A Nanobody Against a Phage Tail Terminator, Edit by Edit

The target is the tail terminator protein of an unclassified member of the Caudoviricetes, the tailed phages; the chain shown may be one domain of it.

Target sequence: MATNWAQAAQELSKLIEDNTKYEADVQPSNLNIPGFWVTPVSRDFDTLDGESSLVTFEVFGVVSPAPGVMDVLTELSDMQDALRELGDTLPQLHGIAQFAEIYQVALDSKNPDGLPGIKTTITLEVD
Starting nanobody, the first baseline, numbered sequentially along the chain: EVQLVESGGGLVQPGGSLRLSCAASGGTSSINVTGWFRQAPGKEREFVAAISTSIGFTAYADSVKGRFTISADNSKNTAYLQMNSLKPEDTAVYYCAKSQTSGKYDWGQGTLVTVSS

Predicted complex (target, then binder):
């Protein structure tokens, strides 16, 4: 069964927006900051019974650097806590893994040096 | 209303070490980020180090990288600043701060560190 992971990415983006205070988008140029960029990098495989697929996304929580280091870390921490709550609440989500590194995330040409962000991998079960 | 109490300041010779502690008490909120700032006489308060155990990250001002280490013990609601290879320019009142959301900081009273021969 081929998985339409463009549709799966949109589904994850909507789950984040519906269940957290943050915006999410698959299109980096559309994302308001702070927000979650759901990247198109995914991997899928069928479950052992073949009834569904697991698709893994890289999700970047991205913030403005302007307020300063404490505020950057505070907002990133709040965003990560929101994703953990989402994973604890929604049964179609199968794992939330955070990387202990702050990235410079290039969303578009208007921020060529990138914005501070944190990477989380999220696995979504799709039928 | 989180109350923050710093300790561990004192007089030390150049090249020496001190460990500062920031104990949090009171309130019921989870505190996401703990930081240390310092203020030398006649200067503005400046960032020194911060830790978020939620995302597992630490940050340091360039002037202290490699010499200072921030850590936290969540079971004791305490953050630590290990200061090694101290220099006279590290002399300042050191303040602990905690930030939960929206850039609202709770501050400790400060602890004096003097690095002098």
């Amino acid at each position: 069964m081929a998985t339409n992971w463009a549709q799966a990415a949109q589904e994850l983006s909507k789950l984040i927006e519906d269940n957290t205070k943050y915006e999410a988008d698959v299109q980096p140029s559309n994302l308001n900051i702070p927000g979650f960029w759901v990247t198109p990098v995914s991997r899928d495989f069928d479950t052992l019974d073949g009834e569904s697929s697991l698709v893994t996304f890289e999700v970047f929580g991205v913030v403005s650097p302007a307020p300063g280091v404490m505020d950057v870390l505070t907002e990133l921490s709040d965003m990560q806590d929101a994703l953990r709550e989402l994973g604890d609440t929604l049964p179609q989500l199968h794992g939330i893994a955070q990387f202990a590194e702050i990235y410079q995330v290039a969303l578009d040409s208007k921020n060529p040096d990138g914005l501070p962000g944190i990477k989380t991998t999220i696995t979504l079960e799709v039928d | 209303e989180v109350q923050l109490v710093e300790s561990g300041g004192g007089l030390v010779q150049p090249g020496g070490s001190l460990r500062l502690s920031c104990a949090a008490s009171g309130g019921t909120s989870s505190i996401n980020v703990t930081g240390w700032f310092r203020q030398a006489p006649g200067k503005e308060r400046e960032f020194v180090a911060a830790i978020s155990t939620s995302i597992g990250f630490t940050a340091y001002a360039d002037s202290v990288k490699g010499r200072f280490t921030i850590s936290a013990d969540n079971s004791k609601n305490t953050a630590y600043l290990q200061m090694n290879s101290l220099k006279p320019e590290d002399t300042a009142v050191y303040y602990c701060a905690k930030s939960q959301t929206s850039g609202k900081y709770d501050w400790g009273q400060g602890t004096l560190v003097t690095v002098s021969s």

Every structure and every effect on binding described here was computed, not observed in an experiment.

The first step made one edit, Val33 to Ile, in CDR1 of the binder. Val33 had rested against Met70, Leu73 and Thr74 of the target. Regarding the target, the Val33 to Ile variant was predicted to be a worse binder than the baseline, which therefore stayed as it was. Ile33 kept all three contacts, while a hydrogen bond to the target's Ser77 passed from the binder's Ser52 to its Ser54. These contacts don't clearly explain the drop.

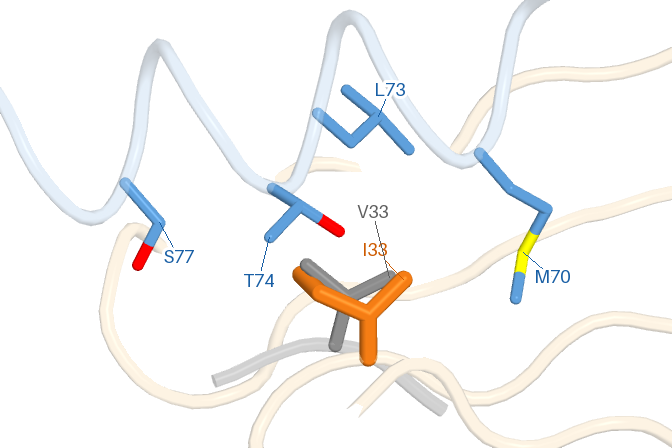
Val33 to Ile, with the old side chain in gray, the new one in orange and the target's Met70, Leu73, Thr74 and Ser77 in blue. In every panel, a dashed line is a polar contact in that particular model; a bond that most other predictions lack is treated as absent in the text.

The second step tried Ala50 to Phe, in CDR2. Ala50 had made only slight contact with the target's Met70 and Leu73. Ala50 to Phe in the binder was modelled to weaken binding to the target by a large margin, so the edit was dropped. No dependable placement on the target was predicted, leaving no new contacts to read. A likely reason is size: phenylalanine is far bulkier than alanine and may not have fitted.

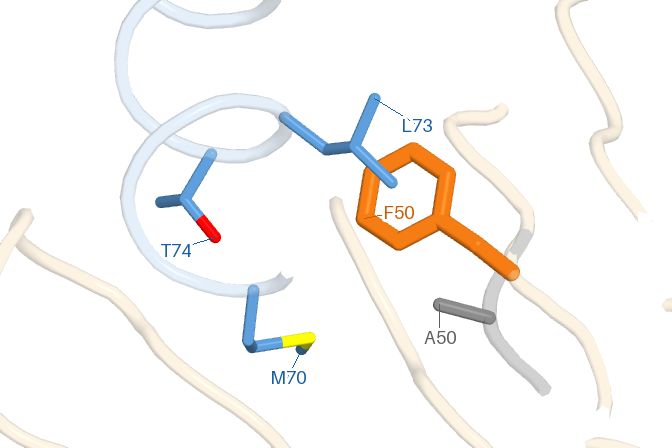
Ala50 to Phe, with the target's Met70, Leu73 and Thr74.

The third step combined Val33 to Trp and Gly35 to Tyr in CDR1 with Ser54 to Arg in CDR2. Val33 had its contacts with Met70, Leu73 and Thr74; Gly35 just reached Met70; Ser54 brushed Ser77, Gln80, Asp81 and Arg84 of the target. The triple variant was predicted to lose a great deal of affinity, and the baseline was kept. Again the model gave no trustworthy placement. All three new side chains are much larger, which may have crowded the interface, but the edits can't be judged separately.

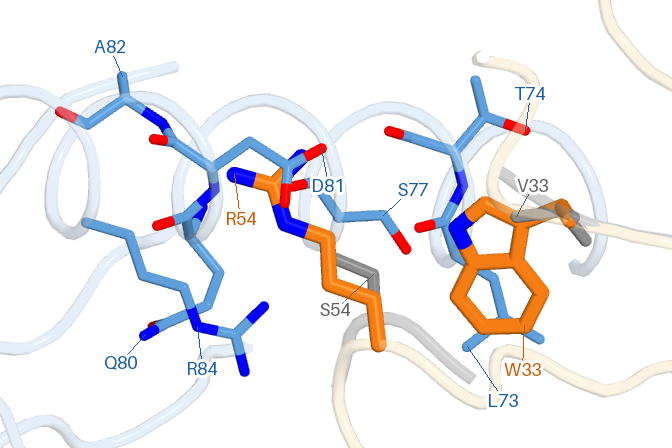
Val33 to Trp and Ser54 to Arg, laid onto the earlier design's pose, near the target's Leu73, Thr74, Ser77, Gln80, Asp81, Ala82 and Arg84.

The fourth step joined Val33 to Ala, Ile55 to Leu in CDR2 and Ser99 to Arg in CDR3. In the baseline, Val33 touched Met70, Leu73 and Thr74, Ile55 lay against Leu76, Ser77, Gln80 and Ile118, and Ser99 hydrogen-bonded to Thr74. Swapping in these three edits was expected to leave the nanobody a far weaker binder of the target, and none was carried forward. The predicted pose was too uncertain to give contacts, so the result can't be pinned on any one edit.

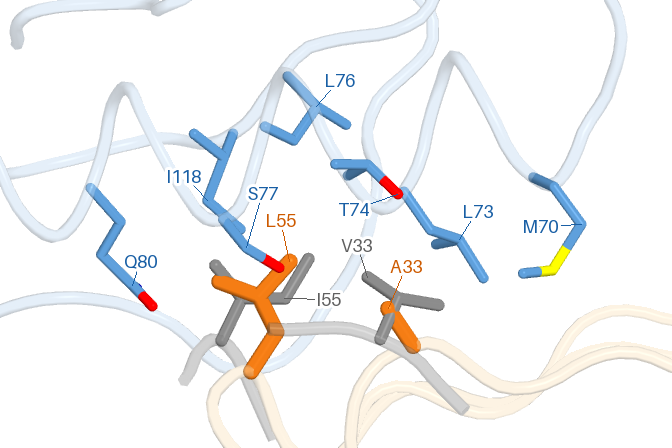
Ile55 to Leu and Val33 to Ala, with the target's Met70, Leu73, Thr74, Leu76, Ser77, Gln80 and Ile118.

The fifth step took Ser99 to Arg alone, replacing the serine that hydrogen-bonded to the target's Thr74. Regarding the target, this variant was predicted to be a worse binder than the baseline, which was retained. Arg99 did form a salt bridge with the target's Asp71, as opposite charges can, and also lay against Met70 and Thr74. Meanwhile the binder's Tyr105 lost its packing against Asp71, which may have offset the new charge pairing.

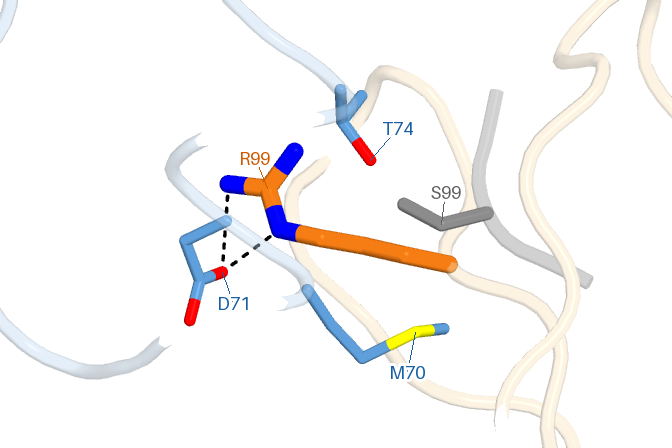
Ser99 to Arg, with the target's Met70, Asp71 and Thr74.

The sixth step changed the neighboring CDR3 residue, Gln100 to Lys. Gln100 had only grazed the target's Thr74. Gln100 to Lys in the binder was predicted to leave binding to the target about as it was, and the baseline did not change. Lys100 grazed Thr74 in the same way. With so little contact before or after, the position probably has little influence here.

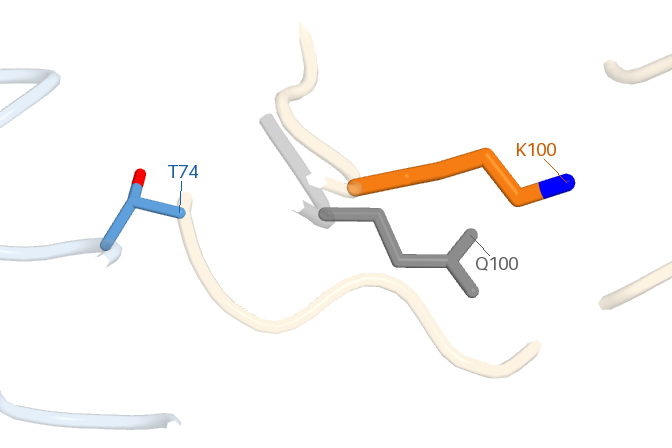
Gln100 to Lys, with the target's Thr74.

The seventh step was Ile55 to Ser, in CDR2. Ile55 had lain against the target's Leu76, Ser77, Gln80 and Ile118. The Ile55 to Ser variant was predicted to keep roughly the same affinity, and the baseline again stood. Ser55 hydrogen-bonded to Ser77 and Gln80, and the binder's Phe57 newly touched Leu76 and Gln80. Those polar bonds and the shifted phenylalanine plausibly made up for the lost greasy contact.

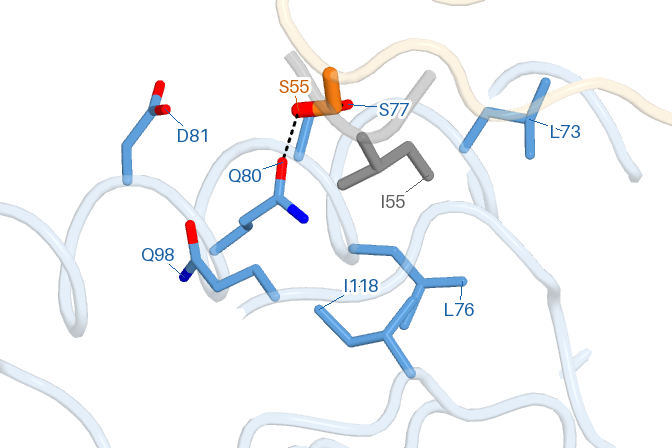
Ile55 to Ser, with the target's Leu73, Leu76, Ser77, Gln80, Asp81, Gln98 and Ile118.

The eighth step brought together Ser52 to Leu in CDR2 with Gly103 to Arg and Tyr105 to Ser in CDR3. Ser52 had hydrogen-bonded to the target's Ser77, Gly103 had lightly met Asp71, and Tyr105 had lain against Met70 and Asp71 while hydrogen-bonding to Asp71. Swapping in the three edits was predicted to leave a much weaker binder of the target, so the baseline was unchanged. No reliable pose emerged. Losing the large aromatic ring of Tyr105 may have contributed, though the other two edits are equally open to suspicion.

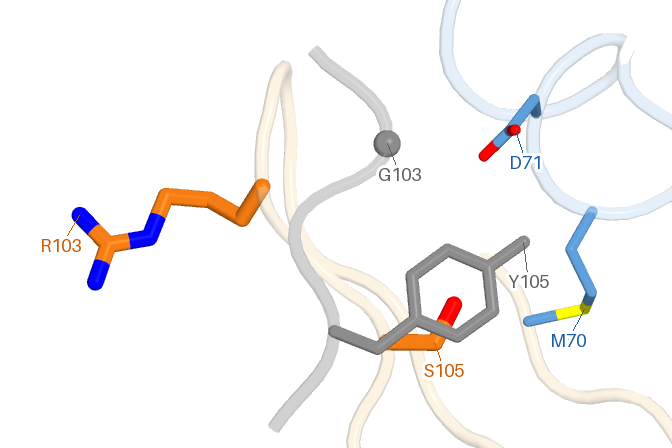
Tyr105 to Ser and Gly103 to Arg, with the target's Met70 and Asp71.

The ninth step combined Val33 to Leu, Ile55 to Lys and Gln100 to Leu. The old Val33 met Met70, Leu73 and Thr74; Ile55 met Leu76, Ser77, Gln80 and Ile118; Gln100 skimmed Thr74. Regarding the target, the triple variant was predicted to be a far worse binder than the baseline, and it was set aside. The model couldn't place it with confidence. Lysine's charge may sit poorly beside Leu76 and Ile118, but nothing here isolates that edit.

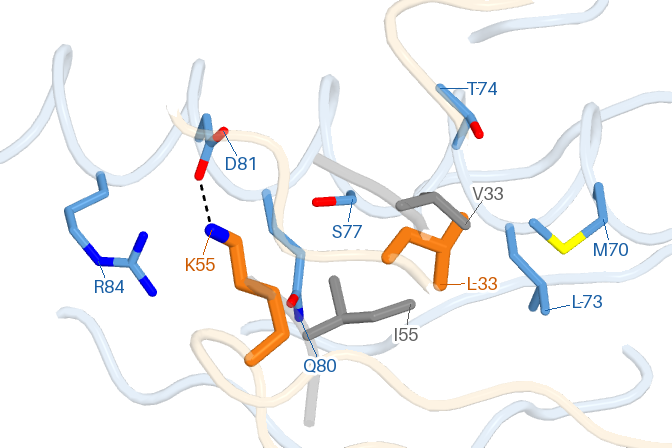
Ile55 to Lys and Val33 to Leu, with the target's Met70, Leu73, Thr74, Ser77, Gln80, Asp81 and Arg84.

The tenth step joined Ile31 to Arg in CDR1, Phe57 to Val in CDR2 and Ser99 to Arg in CDR3. Ile31 had no steady contact with the target, Phe57 lay against Leu73, Glu101 and Ile102, and Ser99 hydrogen-bonded to Thr74. Together, these edits in the binder were predicted to strengthen binding to the target, and all three entered the new baseline. Arg31 now lay against Thr74, Val57 met Leu73, Ala100 and Ile102, and Arg99 touched Thr74 and formed a salt bridge with Asp71. Since Arg99 alone had been predicted to do worse, the gain seems to depend on the company it kept; which partner mattered is unknown.

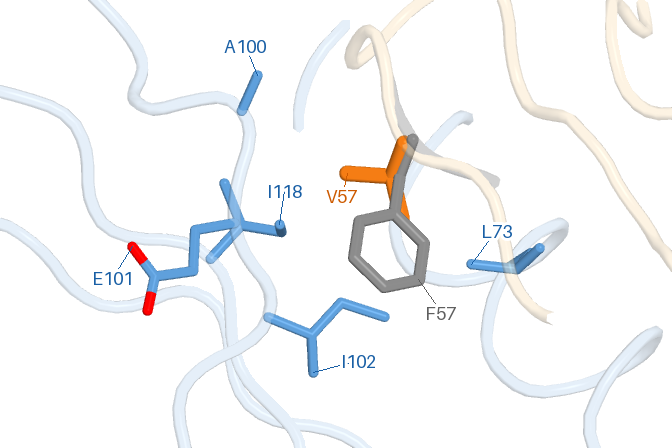
Phe57 to Val, with the target's Leu73, Ala100, Glu101, Ile102 and Ile118.

The eleventh step put Arg31 to Lys, Gly103 to Ser and Tyr105 to Phe into that baseline. Arg31 touched the target's Thr74, Gly103 hydrogen-bonded to Asp71 through its backbone, and Tyr105 lay against Met70 and Asp71 with a hydrogen bond to Asp71. The triple variant was predicted to lose affinity, and the baseline stayed. Lys31 formed a salt bridge with Asp78 and Arg99 gained a hydrogen bond to Thr74, but Ser103 had no steady contact and Phe105 kept only Met70. Phenylalanine lacks tyrosine's hydroxyl, so the weakened hold on Asp71 may be part of the reason.

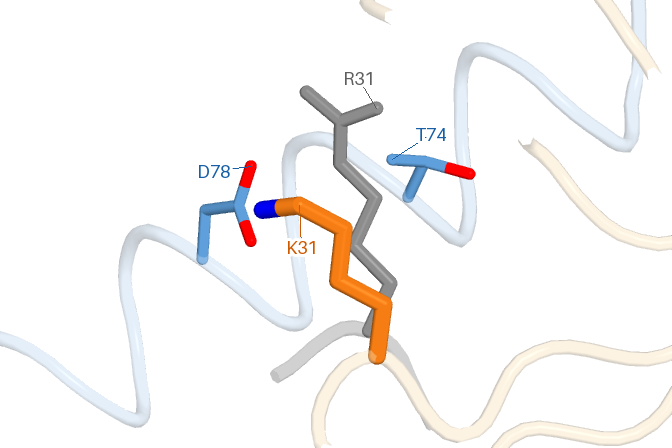
Arg31 to Lys, with the target's Thr74 and Asp78.

The twelfth step combined Thr34 to Lys in CDR1, Ser54 to Leu in CDR2 and Tyr105 to Phe in CDR3. Thr34 only just met the target's Met70. Ser54 lay against Ser77, hydrogen-bonded to Asp81 and made a backbone hydrogen bond to Arg84, while Tyr105 held Met70 and Asp71. Swapping in this set was predicted to leave a far weaker binder of the target, and the baseline held. Lys34 still only just met Met70, and Arg99 now reached Met70 too. Leu54 kept Ser77 and the backbone bond but lost the hydrogen bond to Asp81, and Phe105 lost Asp71. Replacing polar groups with nonpolar ones probably cost those bonds, though the edits' shares can't be separated.

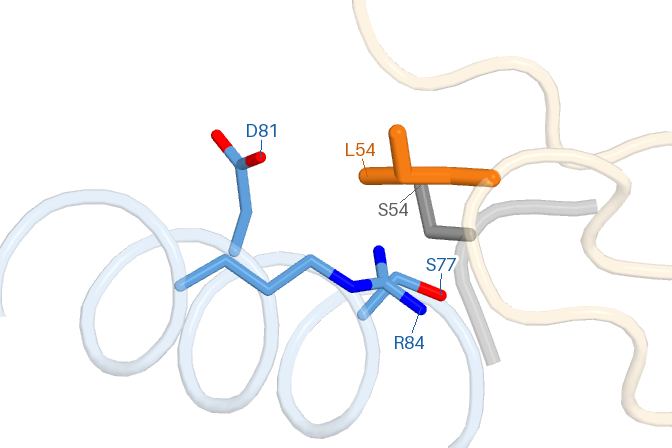
Ser54 to Leu, with the target's Ser77, Asp81 and Arg84.

The thirteenth step was Ser102 to Val alone, in CDR3. Ser102 had made faint contact with the target's Pro67 and Asp71. Regarding the target, the Ser102 to Val variant was predicted to be a better binder than the baseline, and it became the new one. Val102 settled against Pro67. A nonpolar side chain likely suits this nonpolar neighbor better than serine does.

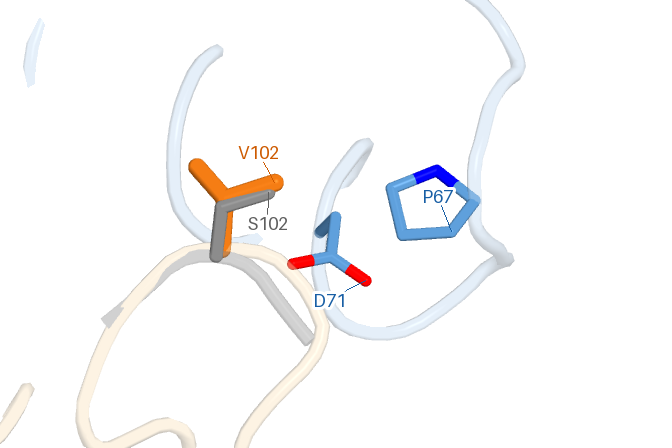
Ser102 to Val, with the target's Pro67 and Asp71.

The fourteenth step combined Ile55 to Leu with Thr101 to Arg and Gly103 to Ser in CDR3. Ile55 now lay against the target's Leu76, Gln80, Gln98 and Ile118, with a backbone hydrogen bond to Gln98; Thr101 lightly met Asp71; Gly103 made its backbone hydrogen bond to Asp71. These edits in the binder were predicted to weaken binding to the target severely, and none was kept. Leu55 touched Leu76, Ser77, Gln80 and Ile118, and its backbone bonded to Gln80 instead. Arg101 and Ser103 had no steady contacts, and the binder's Ser54 lost its links to Ser77, Asp81 and Arg84. So many lost polar contacts may explain the fall, but not which edit began it.

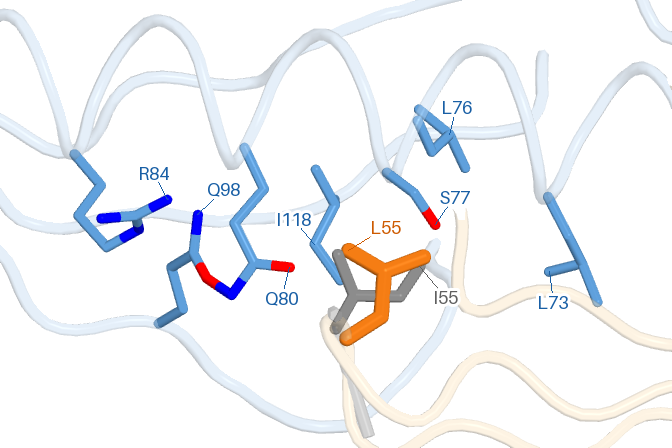
Ile55 to Leu, with the target's Leu73, Leu76, Ser77, Gln80, Arg84, Gln98 and Ile118.

The fifteenth step was Arg99 to Asn. Arg99 had lain against the target's Asp71 and Thr74 and formed a salt bridge with Asp71. The Arg99 to Asn variant was predicted to lose affinity, so Arg99 remained. Asn99 hydrogen-bonded to Asp71 and Thr74, Arg31 formed a salt bridge with Asp81, and Val57 touched Glu101. However, Ser54 lost its packing against Ser77, and Val102 left Pro67. Asparagine is uncharged and can't replace the salt bridge to Asp71, a plausible reason for the drop.

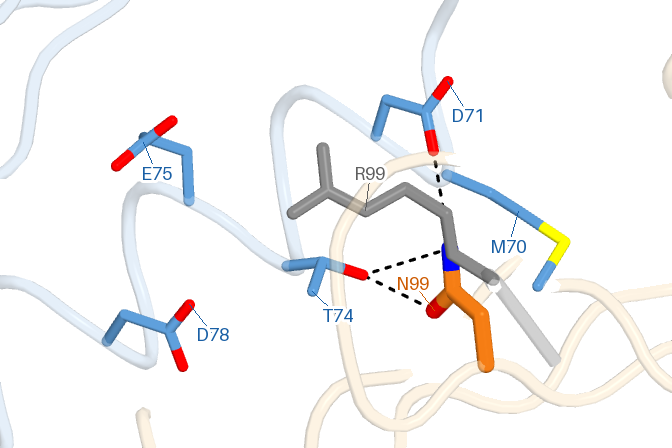
Arg99 to Asn, with the target's Met70, Asp71, Thr74, Glu75 and Asp78.

The overall best was thus the thirteenth step's design, which carries Ile31 to Arg, Phe57 to Val, Ser99 to Arg and Ser102 to Val. It was predicted to bind far better than the starting nanobody.

Final nanobody: EVQLVESGGGLVQPGGSLRLSCAASGGTSSRNVTGWFRQAPGKEREFVAAISTSIGVTAYADSVKGRFTISADNSKNTAYLQMNSLKPEDTAVYYCAKRQTVGKYDWGQGTLVTVSS

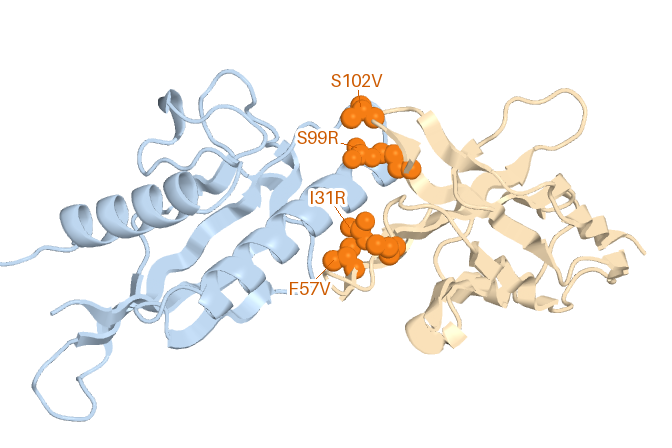
The whole final complex, with the target in pale blue, the binder in pale orange and the side chains that differ from the start as orange spheres.

For this target, the predictions favor a binder that pairs a nonpolar center with well-placed polar and charged contacts. At position 33, they favor valine against Met70 and Leu73: isoleucine alone did worse, while alanine, leucine and tryptophan appeared only in poor combinations. Position 50 is best kept small, since phenylalanine there was predicted to be very harmful.

In CDR3, Asp71 invites a positive charge and hydrogen bonds. Arginine at 99 is favored in the final setting, though not in the original one. Tyrosine at 105 and glycine at 103 also hold Asp71; their replacements always came with other edits, so keeping them is prudent rather than proven. At 102, a nonpolar valine against Pro67 has the clearest support, having been tested alone.

In CDR2, serine at 54 is worth keeping for its polar contacts with Ser77, Asp81 and Arg84, although its replacements were never isolated. Position 55 accepted either isoleucine or serine in the starting design, while leucine and lysine were seen only in poor combinations. Valine at 57 and arginine at 31 came in with a successful group, so their individual worth is uncertain. Position 100 seems tolerant of a glutamine-to-lysine change. Above all, the predictions advise against adding bulk at tight positions or giving up the polar contacts with Asp71 and Asp81.